Substitutions in a minibinder against RNA polymerase subunit 8B

The target is subunit 8B of DNA-directed RNA polymerases II, IV and V, from Solanaceae.

Target sequence: MDAFHFDEIIKVLKVDADGKKYDKVSRIEAESSDGATSFQLDIHSELYPMKRKELYRMVISTSLHMDGSAATSYPPEGKSLADKFEYIVHGLVYKVSMDGSGPDKKVVVYVSFGGLQLMLKSDPLKAQKFKLDQKLFLLLRKMVK

Starting binder: MSRFEIRFERNGRRVRIELDLDTGSLELEIDDDPYIRLNLKKPPDEMFDLLRKMFDYALEVVR

Co-folded model of the target and the binder:
């Protein structure tokens, strides 16, 4: 699916590990279930609190269409990807960099959602769809056991 | 009708906040950009509390 840049179950590893700097914002450290991708995510903790050890489905997409198409308009009612998730934010890729060199190098992608940061670190192949100045949706839903 | 909408403009930016109690949807748009949407099926009193928090956040964004 061309619009879907990421679709994995993630596990929250740490919440505010370095202390809470802002009353209404938490910094979440998480990783994908396969361990291949790691994240630092600033979240609106009053609106959508996340806790250590919780599992979430995380989708990052350029489109809210359910089929992952690159359509430029909002999907029809009942057809929106957003209807399947609990927390949806829209942001901009403002930096893409490399960490390390050779076969072990990683891509680091930075996205701003209204001033709150996502930092995503993954293998080049997994991160290849992320481009500077790209607008993205981040969608989260808590997985219940 | 169980939809509630707040519209205002501040510092040249248009804000729309919509609460739909039937779906549990709370959405913030700024200049027609879908900033944040919550889909949480909570009792009405909790959803109105989230609306107040969303309004406070919107004021910070357009300050």
């Amino acid at each position: 699916m061309d619009a879907f840049h990421f679709d994995e179950i993630i596990k929250v590893l740490k919440v505010d590990a370095d202390g809470k700097k802002y009353d209404k914002v938490s910094r979440i450290e998480a990783e994908s279930s396969d361990g291949a991708t790691s994240f630092q995510l600033d979240i609106h903790s009053e609106l959508y609190p996340m806790k250590r050890k919780e599992l979430y489905r995380m989708v990052i997409s350029t489109s809210l269409h359910m089929d992952g198409s690159a359509a430029t308009s909002y999907p029809p009612e009942g057809k929106s990807l957003a209807d399947k998730f609990e927390y949806i934010v829209h942001g901009l890729v403002y930096k893409v960099s490399m960490d390390g060199s050779g076969p072990d190098k990683k891509v680091v992608v930075y996205v701003s959602f209204g001033g709150l940061q996502l930092m995503l670190k993954s293998d080049p192949l997994k991160a290849q769809k992320f481009k500077l100045d790209q607008k993205l949706f981040l969608l989260l839903r808590k997985m219940v056991k | 009708m169980s939809r509630f909408e707040i519209r205002f403009e501040r510092n040249g930016r248009r804000v729309r906040i919509e609460l739909d109690l039937d779906t549990g949807s709370l959405e913030l748009e700024i200049d027609d950009d879908p900033y944040i949407r919550l889909n949480l099926k909570k009792p009405p009193d909790e959803m109105f509390d989230l609306l107040r928090k969303m309004f406070d956040y919107a004021l910070e964004v357009v300050r």

All structures here are computer models, and every effect on binding is predicted from them rather than measured.

Round 1 makes R37H in the starting binder, our first reference, and is predicted to be neutral. Histidine gives up the salt bridge to target D83 but keeps the backbone hydrogen bond and side-chain contact with target I88, suggesting that the charge pair is dispensable. The reference stays.

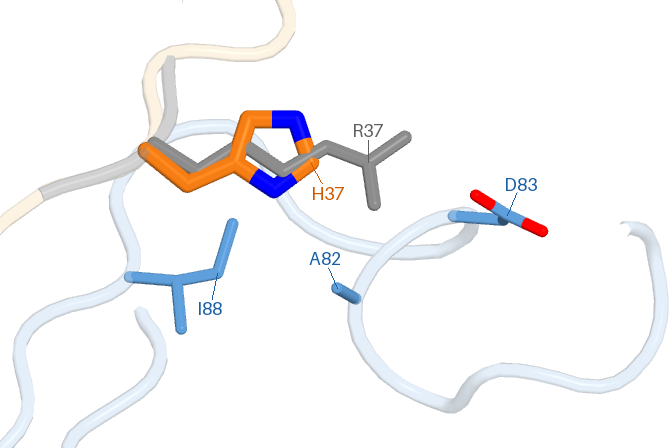
R37H near target A82, D83 and I88, with the old side chain gray, the new one orange and target residues blue. The close-ups each come from a single predicted structure, whose polar contacts are dashed; a bond that most other predictions lack is treated as absent in the text.

Round 2, L38F+N39V, underperforms badly in silico and is dropped. Binder L38 normally rests against target L47 and Y87, while binder N39 hydrogen bonds to the backbone of target A82, F85 and E86. The variant cannot be placed reliably, so neither substitution can be singled out.

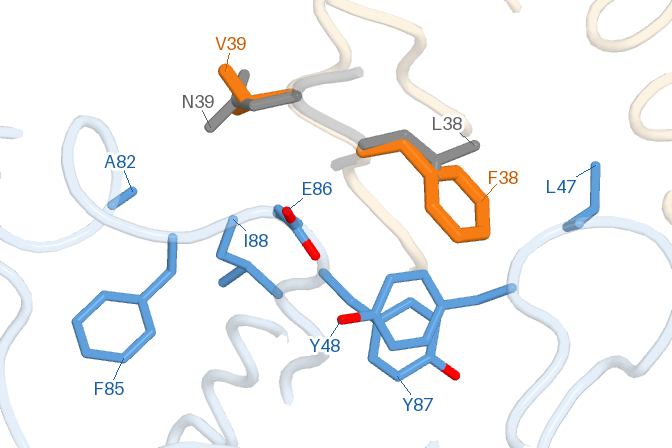
L38F+N39V with target L47, A82, F85, E86 and Y87.

Round 3 tries D32G+D33E, and predicted binding is about the same. Glycine loses a faint contact with target Y74, and glutamate trades a hydrogen bond to target H90 for glancing contact with H90 and K135. Both aspartates seem replaceable, but the reference keeps them.

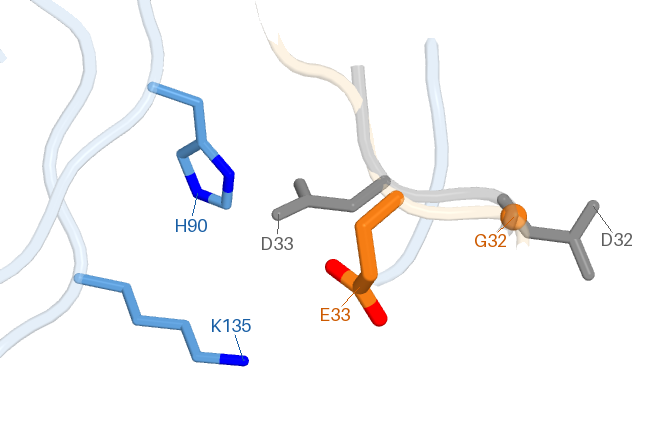
D32G+D33E near target H90 and K135.

With M54E+E60Y in round 4, the modelled interface deteriorates sharply. Binder residue 54 nearly loses hold of target L47, the new tyrosine only grazes target Y22, and the binder shifts, parting its P34 from target F137. A charge beside hydrophobic L47 is a plausible cause, though it is not tested alone. The pair is discarded.

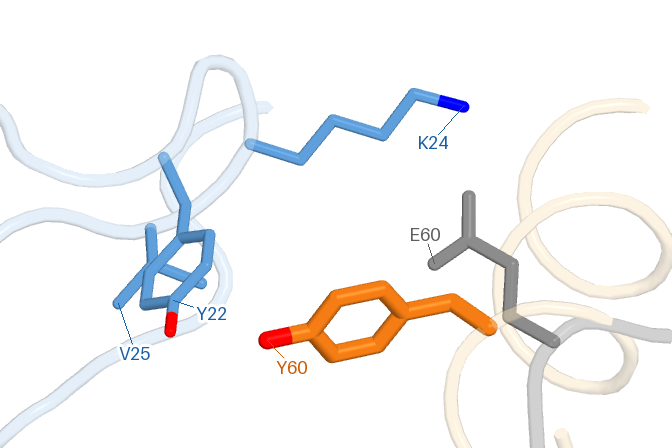
E60Y near target Y22, K24 and V25.

Round 5, R3D+E60K, is predicted to be harmless. Neither original residue holds the target steadily, and although the new lysine approaches the like charge of target K24, no net cost shows. The reference is unchanged.

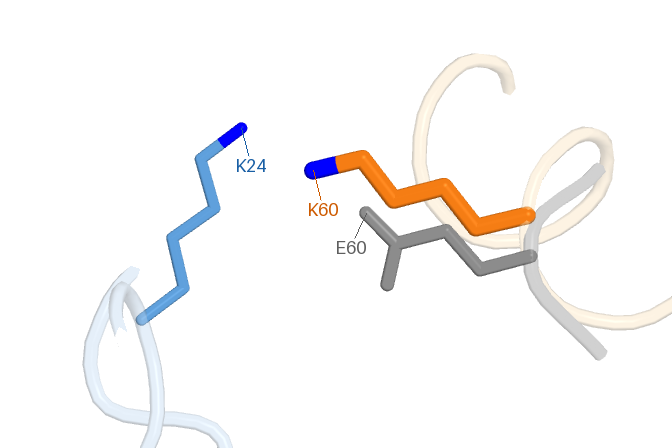
E60K beside target K24.

Round 6 brings R37Y+L38M, and predicted binding is weaker. Tyrosine exchanges the salt bridge to target D83 for contact with target Y74 and A82, while methionine adds target Y48 to leucine's partners. The added contacts do not explain the decline, and neither substitution is kept.

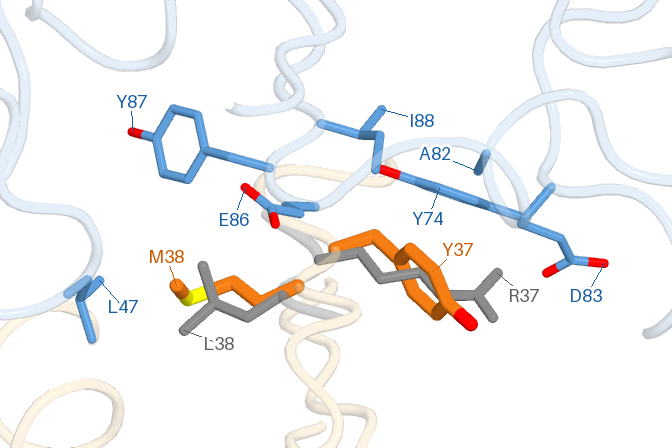
R37Y+L38M among target L47, Y74, A82, D83, Y87 and I88.

Y35V, in round 7, outperforms the reference in silico and replaces it. Valine loses tyrosine's contact with target G114 but retains the backbone pairing with target H90, and neighbouring binder P34 gains a backbone hydrogen bond to H90. Beta-branched residues favor extended conformations, so valine may help this binder strand lie along the target's strand.

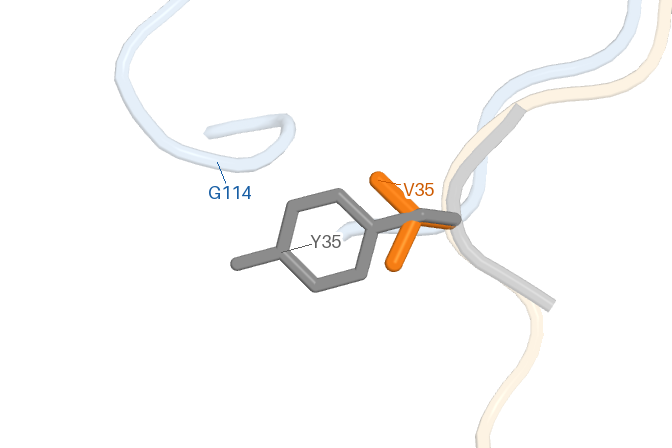
Y35V beside target G114.

Round 8 tests P34A, which is predicted to be deleterious and is set aside. Proline nestles against target Y74, H90 and F137. Alanine only brushes Y74 and H90, losing F137 and the hydrogen bond to H90. A methyl group is probably too small for this aromatic patch.

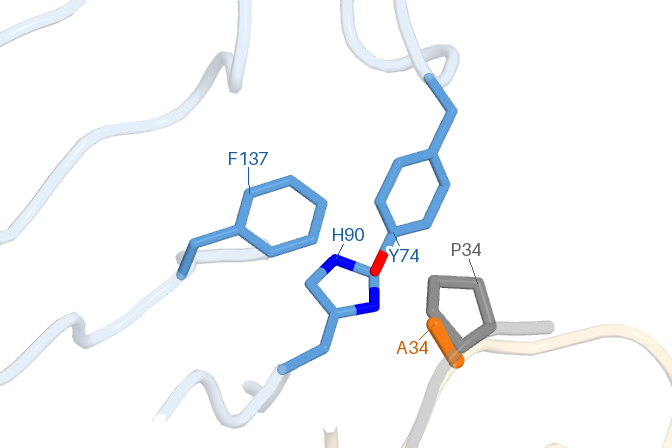
P34A with target Y74, H90 and F137.

In round 9, N39Y makes predicted binding much weaker. Tyrosine contacts target A82, D83 and I88 and hydrogen bonds to D83, but forfeits asparagine's bonds to the backbone of target A82 and F85. The small amide apparently fits those backbone groups in a way a bulky ring cannot. Asparagine stays.

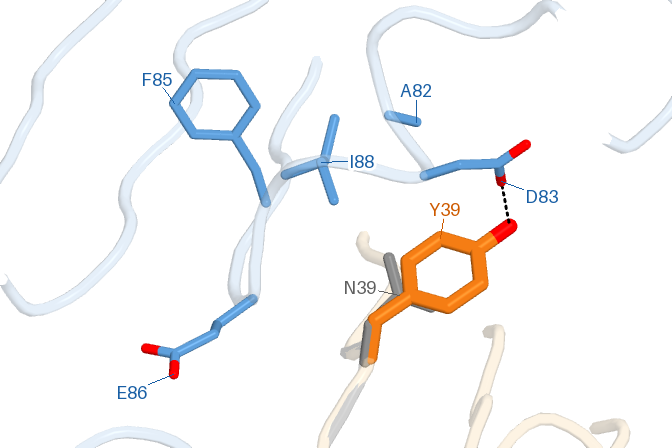
N39Y among target A82, D83, F85, E86 and I88.

Round 10, D56Y, performs on a par with the reference in silico and is not adopted. A marginal contact between the binder helix and target K24 disappears. So does the hydrogen bond from binder P34 to target H90, which suggests that this bond matters little by itself.

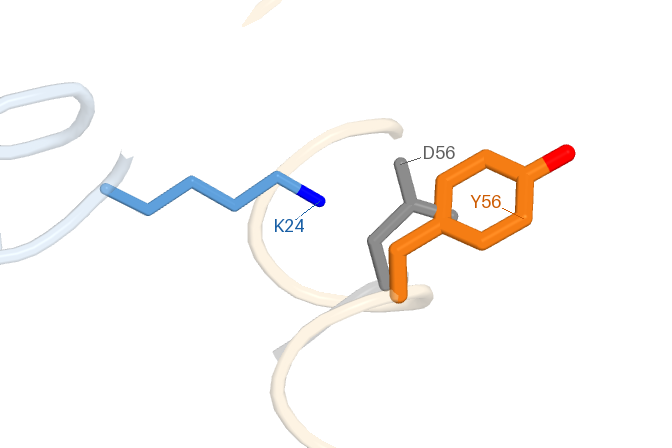
D56Y near target K24.

Round 11 takes L38F alone, and it is predicted to be very harmful. Phenylalanine still meets target L47 and Y87 and also reaches Y48, but binder L40 loses target Y48, and binder P34 loses target F137 and its bond to H90. The ring may be too large, disturbing the strand at both ends. Leucine is retained.

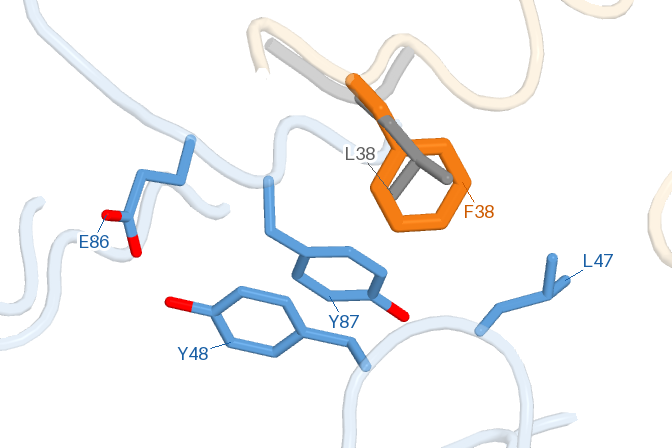
L38F with target L47, Y48, E86 and Y87.

With P34L in round 12, the modelled interface improves, giving a new reference. Leucine keeps the contact with target F137 and the backbone hydrogen bond to target H90, while giving up packing against Y74 and H90. The contacts offer no clear explanation, though a flexible hydrophobic residue may suit F137 and the strand better than proline does.

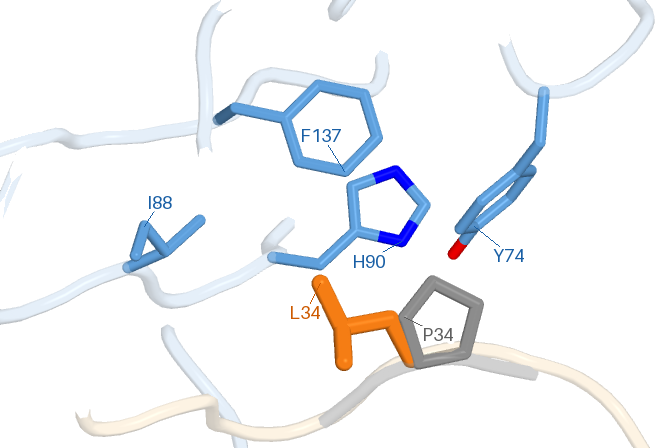
P34L among target Y74, I88, H90 and F137.

Round 13, M1P+V61L, is predicted to be beneficial, and both substitutions join the reference. Binder residue 1 has no stable target contact before or after, whereas leucine settles against target G114, which valine scarcely reaches. The longer side chain is the likelier contributor, but the two are not tested separately.

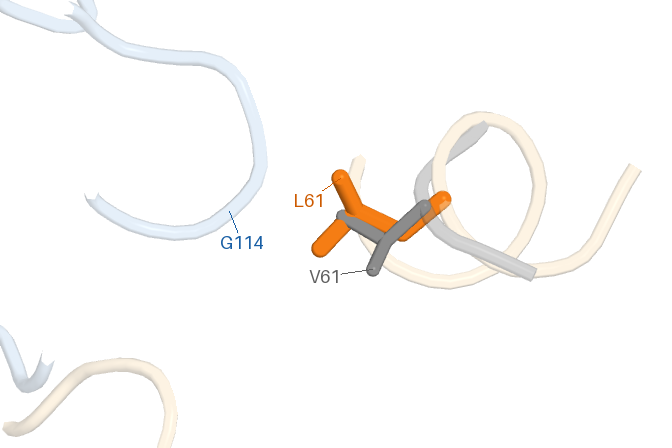
V61L beside target G114.

Round 14 introduces I36H, which underperforms in silico and is dropped. Histidine keeps isoleucine's contacts with target Y87 and V89 and even adds a hydrogen bond to Y87. That bond presumably fails to repay the cost of placing a polar ring on a hydrophobic surface.

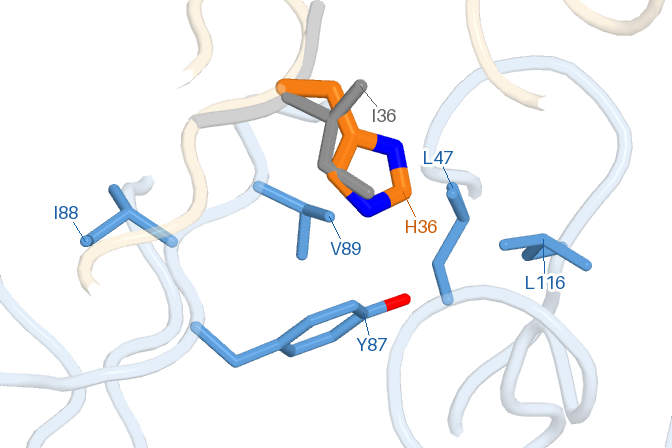
I36H with target L47, Y87, V89 and L116.

For I36M+Y57H in round 15, predicted binding is essentially unchanged. Methionine covers target Y87 and V89 and extends to L47, while histidine leans on target H44 as tyrosine does. Each seems to fill its predecessor's role, and the reference stands.

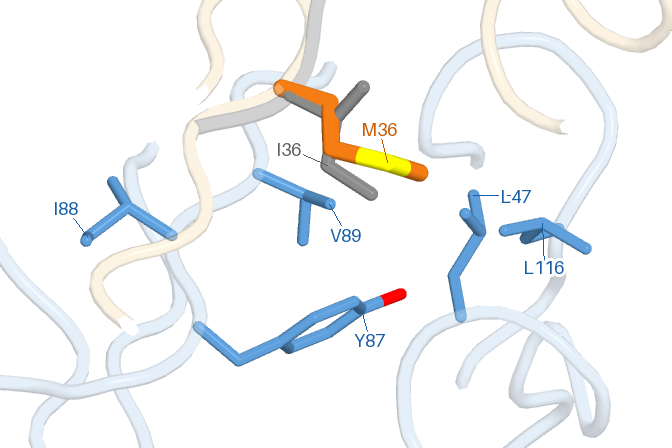
I36M among target L47, Y87, V89 and L116.

Round 16 combines L34V+L38K, and the modelled interface deteriorates severely. Valine contacts target Y74 instead of F137. Lysine hydrogen bonds to the backbone of target L47 but leaves Y87, and binder L40 and M54 lose their target contacts. A charge in this hydrophobic cluster is the likely problem, although valine may contribute. Neither is carried forward.

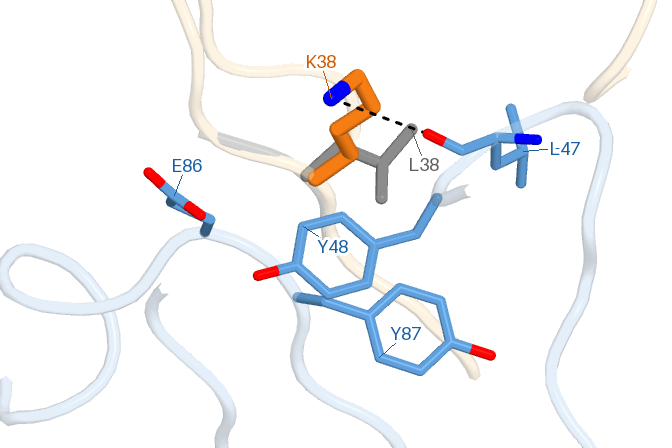
L38K with target L47, Y48, E86 and Y87.

Round 17, D33E+I36M, is predicted to be neutral. Glutamate lies against target H90 instead of hydrogen bonding to it, and forms a salt bridge with target K135. Methionine again reaches target L47, but binder M54 loses that contact. Gains and losses may cancel, and the reference stays.

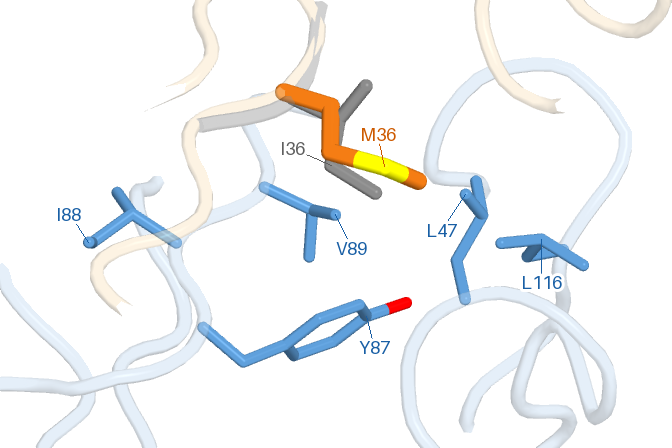
I36M near target L47, Y87, I88 and V89.

Round 18 makes I36L+K53R, and predicted binding is weaker, so the pair is rejected. Leucine retains target Y87 and V89, and arginine stays against target E46 while adding a hydrogen bond to its backbone. These contacts do not account for the loss, which could come from either substitution.

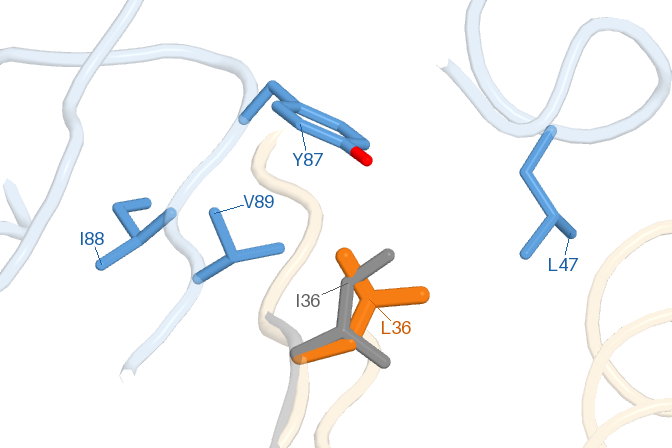
I36L with target L47, Y87, I88 and V89.

The best design overall is the reference from round 13, carrying M1P+P34L+Y35V+V61L. It far outperforms the starting binder in silico, and its interface is modelled with confidence.

Final binder: PSRFEIRFERNGRRVRIELDLDTGSLELEIDDDLVIRLNLKKPPDEMFDLLRKMFDYALELVR

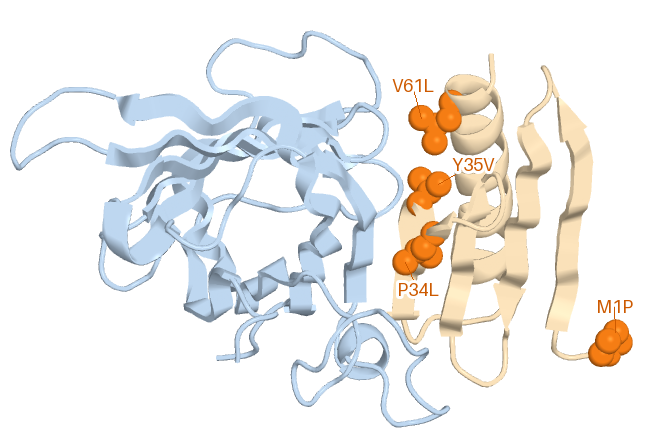
The final complex, with the target pale blue, the binder pale orange and the side chains of M1P+P34L+Y35V+V61L as orange spheres.

For this target, the predictions favor a binder strand whose residues 35, 37 and 39 pair through the backbone with target H90, I88 and E86. Along it, they prefer leucine at 34 against target F137, valine over tyrosine at 35, and isoleucine at 36 against target Y87 and V89, with methionine tolerated in the pairs tried. Leucine at 38, against target L47 and Y87, and asparagine at 39, bonding to the backbone of target A82 and F85, look especially worth preserving.

The favored models also cover target L47 with hydrophobic L50 and M54 from the binder helix, place a ring at binder position 57 against target H44, and reach target G114 with leucine at 61. They disfavor aromatic bulk at binder positions 38 and 39, alanine at 34, histidine at 36 and, judging from paired substitutions, charges at 38 or 54. Peripheral salt bridges make little predicted difference, and extra contacts are no guarantee of stronger predicted binding.